Scientist: The target is a hemerythrin-like domain-containing protein from Pseudomonadota: MAYFTWSEELRVGNSFIDSDHQKLISLVNRLHDAMAQGHGKDILGKIFDELIRYTREHFTREEEHMQKIRYADFAAHKQEHDKLIKDVVDLQSKFNAGNGMLSVQVSGFLRNWLVNHIMKTDTKLASALQAA

The starting binder is an antibody Fv: VH: QVQLTESGPGLVAPSQSLSITCTVSGFSLTHNKMHWVRQPPGKGLEWLVVIYPDGSPKYNSALKSRLSISKDNSKSQVFLKMNSLQTDDTAMYYCARLLNEDYWGQGTTLTVSS VL: DIELTQSPATLSVTPGDSVSLSCRASQSVEINLHWYQQKSHESPRLLIKYADTLESGIPSRFSGSGSGTDFTLSINSVETEDFGMYFCQQAKSSPKTFGGGTKLEIK

Predicted starting complex, target first:
């Protein structure tokens, strides 16, 4: 049943970042499983809303820590965050308006984004936080 | 621009130890995981170990008692040691950065022979 | 340890043919399955990550599918530079493991 659960390959070595990533991955997996099981719009919508809310909270935590240490790559890192938020909010709007369905392609998009962001961008932040 | 270069002894007698070095350029060890993988002649690939940016390792449990990994971030070097070598440790040894812009060194051959 | 079984061991094809290579895991690796190519006297080269995601710089004739225990690498219209060894690799569980490989050869 599990689509994409946490593995040590994704660990960046910062406790709050790794904890948040585990929760985000869990939410992506719940969304995928609910779609694969054929759950209705109400259940899918609730999971998707929770995913978006938690994503914003996670990004806020990272950005606050970046500001505290005057992280050199803050602007580029935040741009990645802002892009994802825009994309998922656009998907939410289409879903809520009945103009689109949540499909396994959405969970694939979220998975790919998370893996790339974790491995390329968040590892740099975790290293900078450790050195601070 | 990215380069990974392994260097090692080439030929080692049984019961001795292997020490090989991976020197990297084009990226930082402070935020990239590094792996060691070996390939016996004419055979498949065997993953040995990863070292995380924070210096913590995760070893292949079958080899854990004989393996040690460390790094020097300032020299951009990763070090692999393997104790109690036997003839079936003969292989090409690769260092690699996996998955996120996958990069492998050219490998260094280890022959374990009398 | 998760064992990856690749089939067939050898696949002989004519350039232009389309082929599928199989990888079966002894237990679920979810989507944490990656495909590598290795040509003679070269280091492995990543083709596909996370079952279906094409690595940058890899030709679009390569594709991957599957989840759980059964995975497929497909090559649409094989070209002469595609001949060599293909390995699947899982990173869901430690130790990371590779399949025994499929040799793609000209016939």
């Amino acid at each position: 049943m599990a689509y994409f659960t946490w593995s040590e390959e994704l660990r960046v070595g910062n406790s709050f970042i790794d904890s948040d990533h585990q929760k985000l991955i869990s939410l992506v997996n719940r969304l995928h499983d609910a779609m694969a099981q054929g759950h209705g719009k109400d259940i899918l919508g609730k999971i998707f809303d929770e995913l978006i809310r938690y994503t914003r909270e996670h990004f806020t935590r990272e950005e606050e820590h970046m500001q505290k240490i005057r992280y050199a790559d803050f602007a580029a890192h935040k741009q990645e965050h802002d892009k994802l938020i825009k994309d998922v909010v656009d998907l939410q709007s289409k879903f809520n308006a009945g103009n689109g369905m949540l499909s396994v392609q959405v969970s694939g998009f979220l998975r790919n984004w998370l893996v790339n962001h974790i491995m390329k961008t968040d590892t740099k932040l975790a290293s900078a936080l450790q050195a601070a | 621009q990215v380069q990974l270069t392994e260097s090692g002894p080439g030929l080692v007698a049984p019961s001795q130890s292997l020490s090989i070095t991976c020197t990297v350029s084009g990226f930082s060890l402070t935020h990239n995981k590094m792996h060691w993988v070996r390939q016996p002649p004419g055979k498949g690939l065997e993953w040995l170990v990863v070292i995380y940016p924070d210096g913590s390792p995760k070893y292949n449990s079958a080899l854990k008692s004989r393996l040690s990994i460390s790094k020097d971030n300032s020299k951009s070097q990763v070090f692999l040691k393997m104790n109690s070598l036997q003839t079936d440790d003969t292989a090409m040894y690769y260092c690699a950065r996996l998955l996120n812009e996958d990069y492998w060194g050219q490998g260094t051959t280890l022959t374990v022979s009398s | 340890d998760i064992e990856l079984t690749q089939s067939p061991a050898t696949l002989s094809v004519t350039p232009g043919d389309s082929v599928s290579l199989s990888c079966r895991a002894s237990q679920s690796v979810e989507i944490n399955l990656h495909w590598y190519q290795q040509k003679s006297h070269e280091s492995p080269r990543l083709l596909i990550k996370y079952a279906d995601t094409l690595e940058s710089g890899i030709p679009s004739r390569f594709s991957g599918s599957g989840s759980g225990t059964d995975f497929t690498l497909s090559i649409n219209s094989v070209e002469t530079e595609d001949f060599g060894m293909y390995f699947c690799q899982q990173a869901k569980s430690s130790p990371k493991t590779f399949g025994g490989g499929t040799k793609l050869e000209i016939k």

Residues are numbered sequentially along each chain, not by an antibody scheme. How does it sit?

Colleague: All structures and binding outcomes here are computed, not measured. The light chain lies against the target's N-terminal loop, from A2 to W6, and the helix bearing R111 and V115. The heavy chain meets target E8, R11 and the helical stretch from M119 to S127. Both chains reach target E9.

Scientist: The first trial is heavy-chain K33H, in CDR-H1. The lysine forms a salt bridge with target E9 and hydrogen-bonds to its backbone. What is the expected outcome?

Colleague: Probably improved binding, so it becomes the running best. The histidine packs against target E9, R11 and M119 and hydrogen-bonds to the R11 backbone. Light-chain K96 loses its salt bridge to E9, while light-chain N32 and H34 gain hydrogen bonds to it. A compact ring seems to fill this spot better than a flexible lysine.

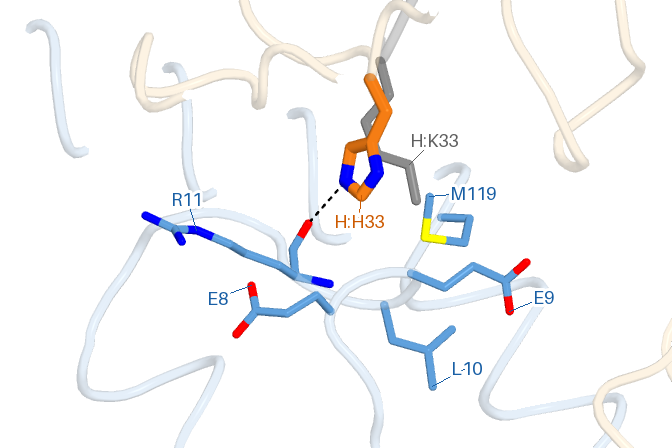
Heavy-chain K33H near target E9, R11 and M119, with the old side chain gray, the new one orange and target residues blue. Dashes in these pictures mark polar contacts in a single prediction; the text follows the consensus of the predictions, so the two can differ.

Scientist: Take light-chain H34Y, in CDR-L1, where the histidine hydrogen-bonds to target E9. What is the predicted effect on binding?

Colleague: Decline. The tyrosine makes no lasting target contact. Light-chain N32 and Y50 also lose their hydrogen bonds to E9, although light-chain K96 regains its salt bridge and A91 packs there. The larger ring may disturb the polar groups around the glutamate. H34 stays.

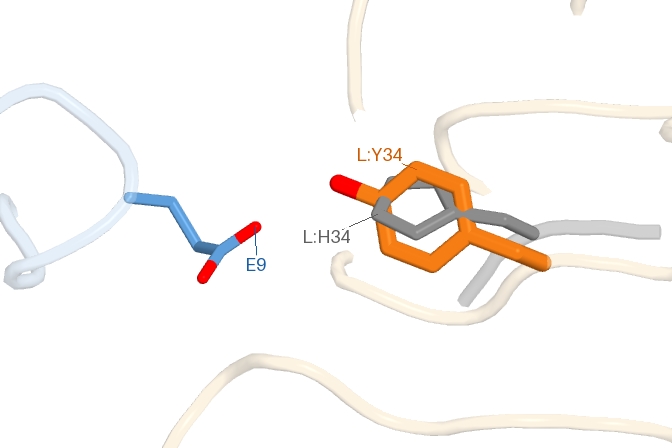
Light-chain H34Y beside target E9.

Scientist: Consider light-chain E30R+Y50Q. E30 packs against target A2 and T5 and hydrogen-bonds to T5's side chain and backbone. Y50, in CDR-L2, rests on target F4 and V115 and hydrogen-bonds to E9. If built, would this beat the running best?

Colleague: Probably not; it would fall far short. The variant has no reliably modelled position on the target. Reversing a charge or removing an aromatic ring could each be costly, but this pair cannot separate them. Neither is kept.

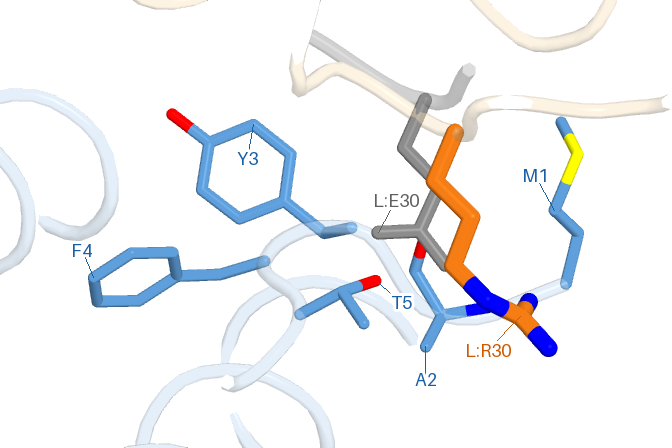
Light-chain E30R beside target M1 through T5.

Scientist: Light-chain Y50F removes just the hydroxyl from that tyrosine, which touches target F4, V115 and E9. Which way does predicted binding move?

Colleague: Nowhere; it stays about flat, and Y50 is retained. Phenylalanine still packs against F4 and V115. The hydrogen bond to E9 goes, while light-chain A91 gains contact with E9. The hydroxyl appears dispensable.

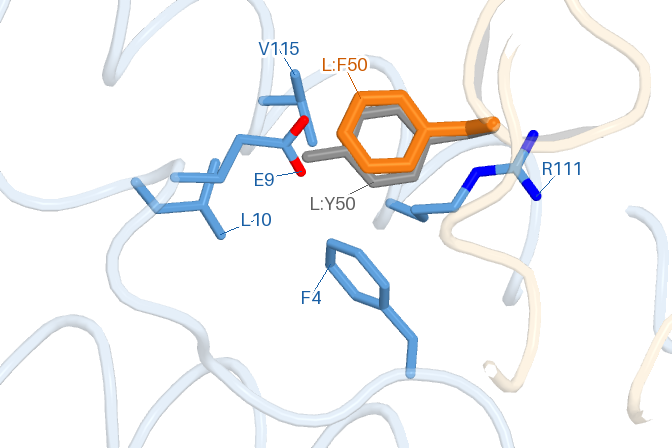
Light-chain Y50F among target F4, E9 and V115.

Scientist: Light-chain Y50E puts a carboxylate where the ring meets target F4 and V115. Does it weaken the modelled interaction?

Colleague: Yes, greatly, and no dependable binding arrangement emerges. A charged group is probably a poor partner for those nonpolar side chains, and target E9 may repel it.

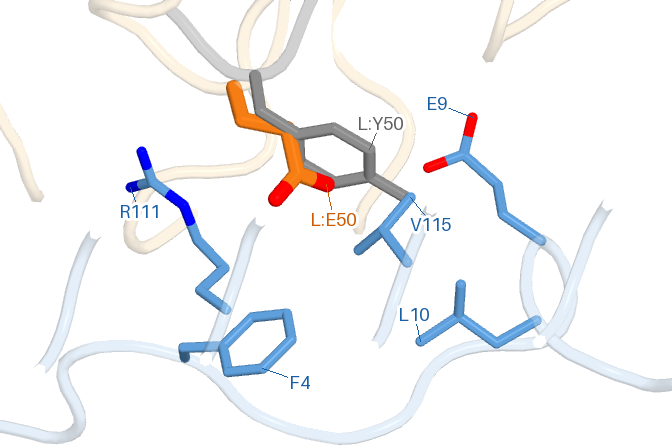
Light-chain Y50E near target F4, E9, R111 and V115.

Scientist: Light-chain Y50T offers the same F4 and V115 patch a small, uncharged side chain. Is it predicted to strengthen or weaken binding?

Colleague: To weaken it sharply, with the antibody's placement left uncertain. Threonine has a methyl and a hydroxyl, but likely lacks the reach and broad face of a ring. The running best is unchanged.

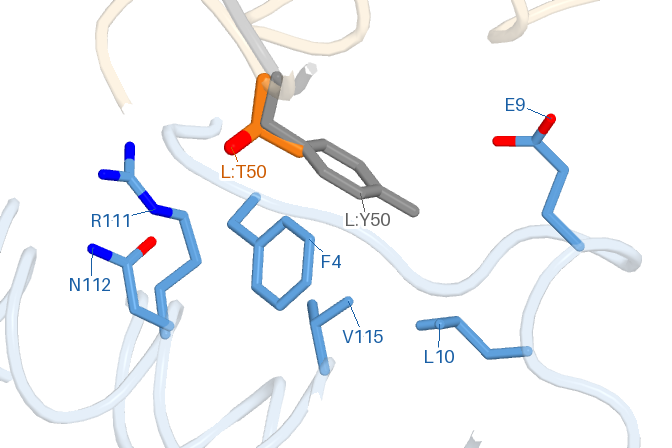
Light-chain Y50T near target F4, E9, R111 and V115.

Scientist: In light-chain N32G+H34N, both original residues hydrogen-bond to target E9. What outcome is expected?

Colleague: Probably much diminished binding, and the complex cannot be modelled with confidence. Glycine removes a side chain and may loosen the loop, while asparagine may not reach as histidine does. Either or both could be responsible, and both are dropped.

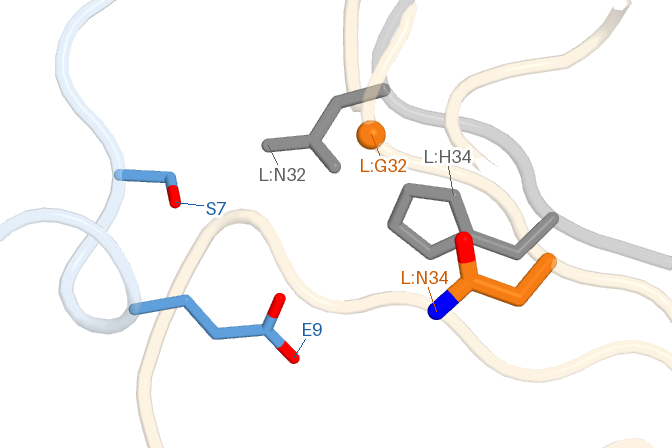
Light-chain N32G+H34N beside target S7 and E9.

Scientist: Light-chain Y50A trims the tyrosine contacting target F4, V115 and E9 to a methyl group. What is the predicted consequence?

Colleague: A steep decline, again without a trustworthy docked position. Alanine adds no charge or polar group, so the missing ring is the likeliest cause.

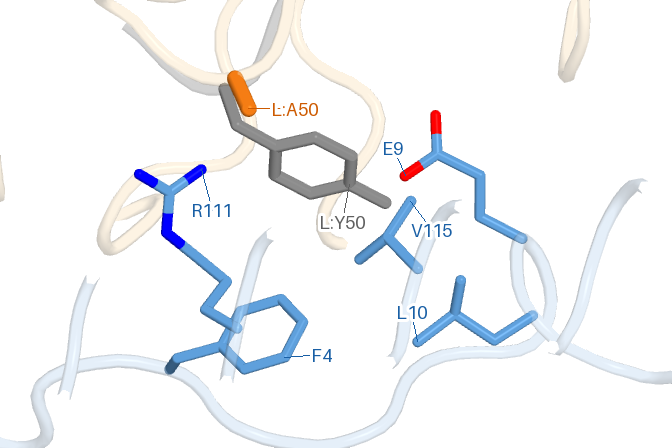
Light-chain Y50A, laid onto the earlier design's pose, near target F4, E9 and V115.

Scientist: Light-chain Y50N sets an amide against those same target residues. Would it outdo the running best?

Colleague: Probably not; it would trail far behind. The asparagine only grazes target R111 and V115, and light-chain N32 loses its hydrogen bond to E9. With only phenylalanine matching tyrosine, this position seems to need aromatic bulk. Y50 stays.

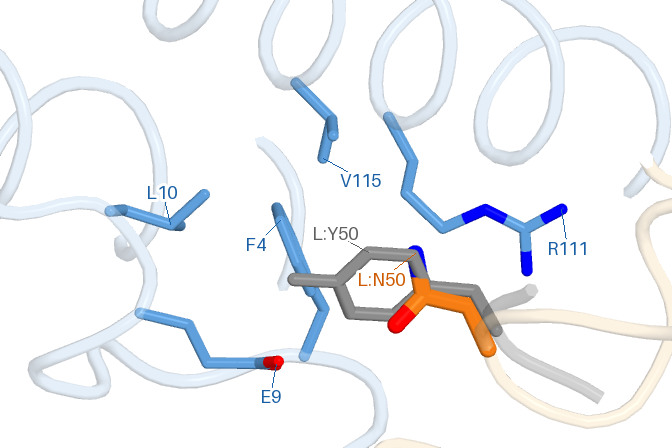
Light-chain Y50N near target F4, E9, R111 and V115.

Scientist: Heavy-chain Y52A, in CDR-H2, replaces a tyrosine that packs against target E8 and R11. Where does predicted binding go?

Colleague: Far downward, so it is set aside. Alanine scarcely reaches R11. Heavy-chain H33 loses its hold on M119 and the R11 backbone, and light-chain E30 its bond to the T5 backbone. New contacts with target E8 and E9 do not compensate. The ring probably supports the arginine and steadies the surrounding interface.

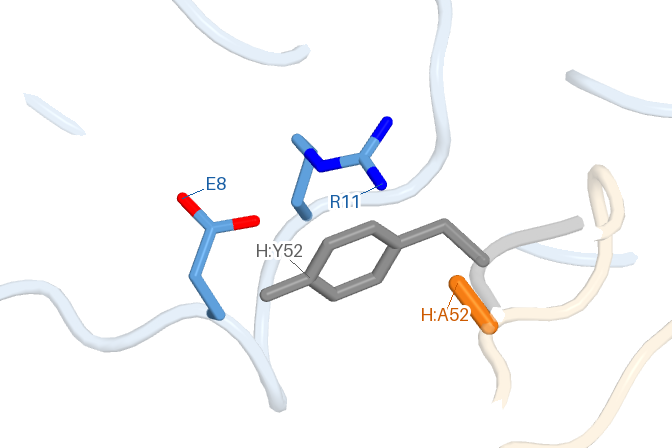
Heavy-chain Y52A beside target E8 and R11.

Scientist: Now heavy-chain N100I + light-chain I31V. N100, in CDR-H3, touches target K120, and I31 packs against target Y3, F4 and R111. Does this weaken the interaction?

Colleague: No, it is predicted to tighten, and both mutations enter the running best. Heavy-chain I100 packs against M119 as well as K120. Light-chain V31 lies against Y3 with a backbone-to-backbone hydrogen bond, and light-chain E30 gains contact with Y3. Isoleucine plausibly suits methionine and the lysine's hydrocarbon stem, while valine may let its loop approach more closely. Neither can be credited alone.

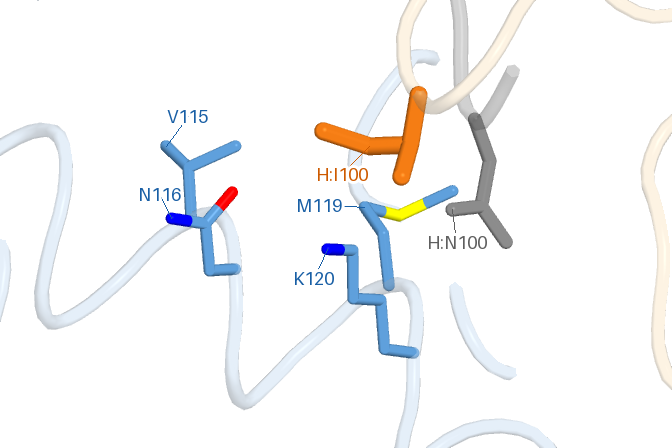
Heavy-chain N100I near target V115, N116, M119 and K120.

Scientist: Light-chain N32Y replaces an asparagine that hydrogen-bonds to target E9. Is stronger or weaker binding predicted?

Colleague: Stronger, and it is carried forward. The tyrosine packs against target F4, T5, S7 and L10 and hydrogen-bonds to the backbones of T5 and S7. Light-chain V31 regains contact with R111, and light-chain A91 engages S7 and E9. The ring apparently fills space that asparagine leaves open, adding nonpolar contact while still offering a polar tip.

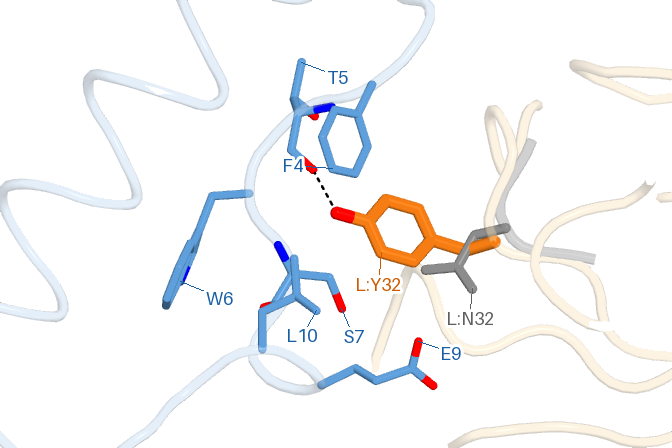
Light-chain N32Y among target F4, T5, S7 and L10.

Scientist: Heavy-chain G55D changes a CDR-H2 glycine with no persistent target contact. What should we expect?

Colleague: Probably unchanged binding. The aspartate finds no partner on the target either, so its charge likely has little to act on. G55 remains.

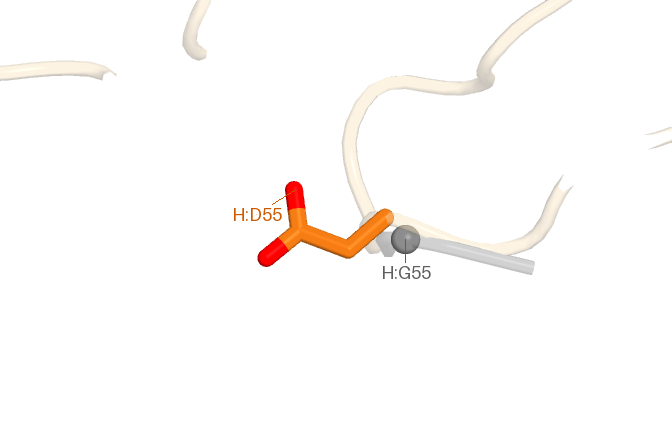
Heavy-chain G55D, with no target residue close enough to draw.

Scientist: Take heavy-chain T30N+H33Y. T30 hydrogen-bonds through its backbone to target S127. H33 packs against target E9 and M119 and bonds to the R11 backbone. What is the predicted effect?

Colleague: Essentially none, so neither is adopted. N30 keeps the backbone bond. Y33 keeps the bond to R11 and packs against R11, M119 and T123. Heavy-chain Y52 and P53 gain contacts with target E8 and T123 respectively, but light-chain H34 and A91 let go of E9. The gains and losses may cancel.

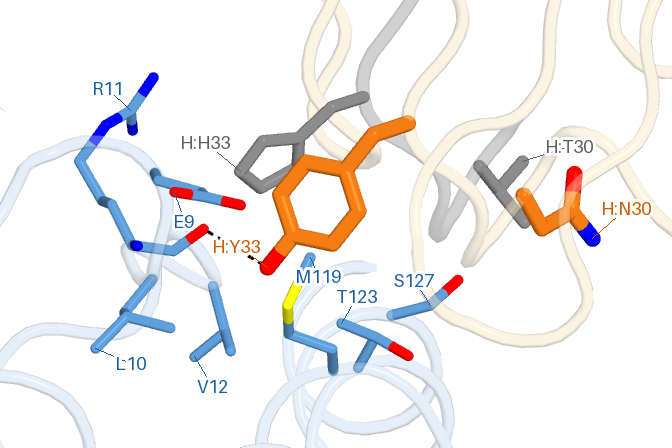
Heavy-chain T30N+H33Y near target E9, R11, M119, T123 and S127.

Scientist: Heavy-chain Y52K puts a lysine where the tyrosine rests on target R11. Would that beat the running best?

Colleague: Probably not; it would be far weaker. The lysine hardly meets R11. Heavy-chain D54 and S56 lose their salt bridge and hydrogen bond to it, and heavy-chain H33 comes off E9. Like alanine, lysine offers no flat face for the arginine, and its positive charge may add repulsion. Y52 is kept.

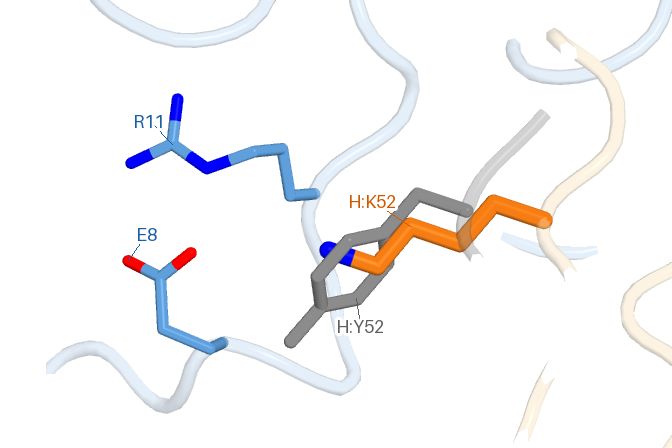
Heavy-chain Y52K beside target E8 and R11.

Scientist: Consider heavy-chain P57A + light-chain K96Y. P57 has no stable target contact, while K96, in CDR-L3, again forms a salt bridge with target E9. Which way does predicted binding move?

Colleague: It stays roughly level, so neither is kept. Heavy-chain A57 remains out of contact, light-chain Y96 hydrogen-bonds to the E9 backbone, and heavy-chain S56 loses its bond to R11. The salt bridge looks replaceable, though the pairing could hide opposing effects.

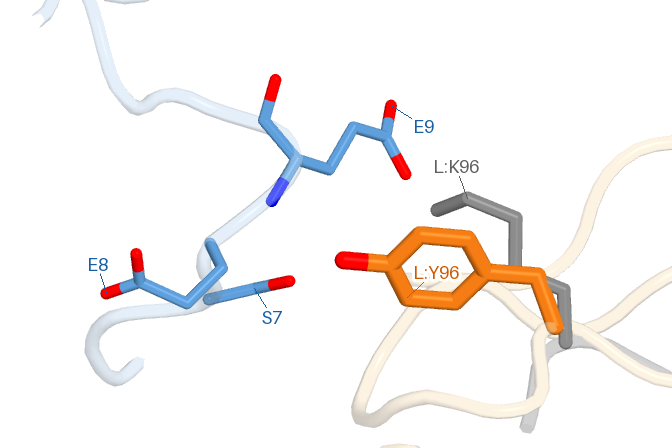
Light-chain K96Y beside target S7, E8 and E9.

Scientist: Which design comes out best overall?

Colleague: The one with heavy-chain K33H+N100I and light-chain I31V+N32Y. It is predicted to bind far better than the start, with a confidently modelled interface: VH: QVQLTESGPGLVAPSQSLSITCTVSGFSLTHNHMHWVRQPPGKGLEWLVVIYPDGSPKYNSALKSRLSISKDNSKSQVFLKMNSLQTDDTAMYYCARLLIEDYWGQGTTLTVSS VL: DIELTQSPATLSVTPGDSVSLSCRASQSVEVYLHWYQQKSHESPRLLIKYADTLESGIPSRFSGSGSGTDFTLSINSVETEDFGMYFCQQAKSSPKTFGGGTKLEIK

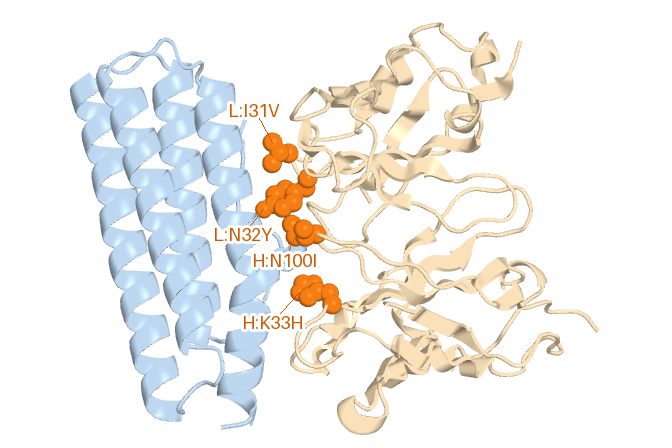
The whole final complex, with the target pale blue, the binder pale orange and the side chains that differ from the start as orange spheres.

Scientist: So what does this target want from a binder?

Colleague: The predictions favor rings at the core of the interface: tyrosine or phenylalanine at light-chain 50 by target V115, tyrosine at light-chain 32 along the N-terminal segment, tyrosine at heavy-chain 52 against R11, and histidine at heavy-chain 33 between E9 and M119. They also favor isoleucine at heavy-chain 100 together with valine at light-chain 31.

Polar contacts surround that core. Light-chain H34 meets target E9, light-chain E30 and K92 hold T5, and heavy-chain D54 and light-chain D52 pair with R11 and R111, although most of these are not varied individually.

The predictions argue against small or charged replacements at light-chain 50 and heavy-chain 52, and against enlarging light-chain H34 to tyrosine. Around target E9, a good fit appears to matter more than any particular salt bridge.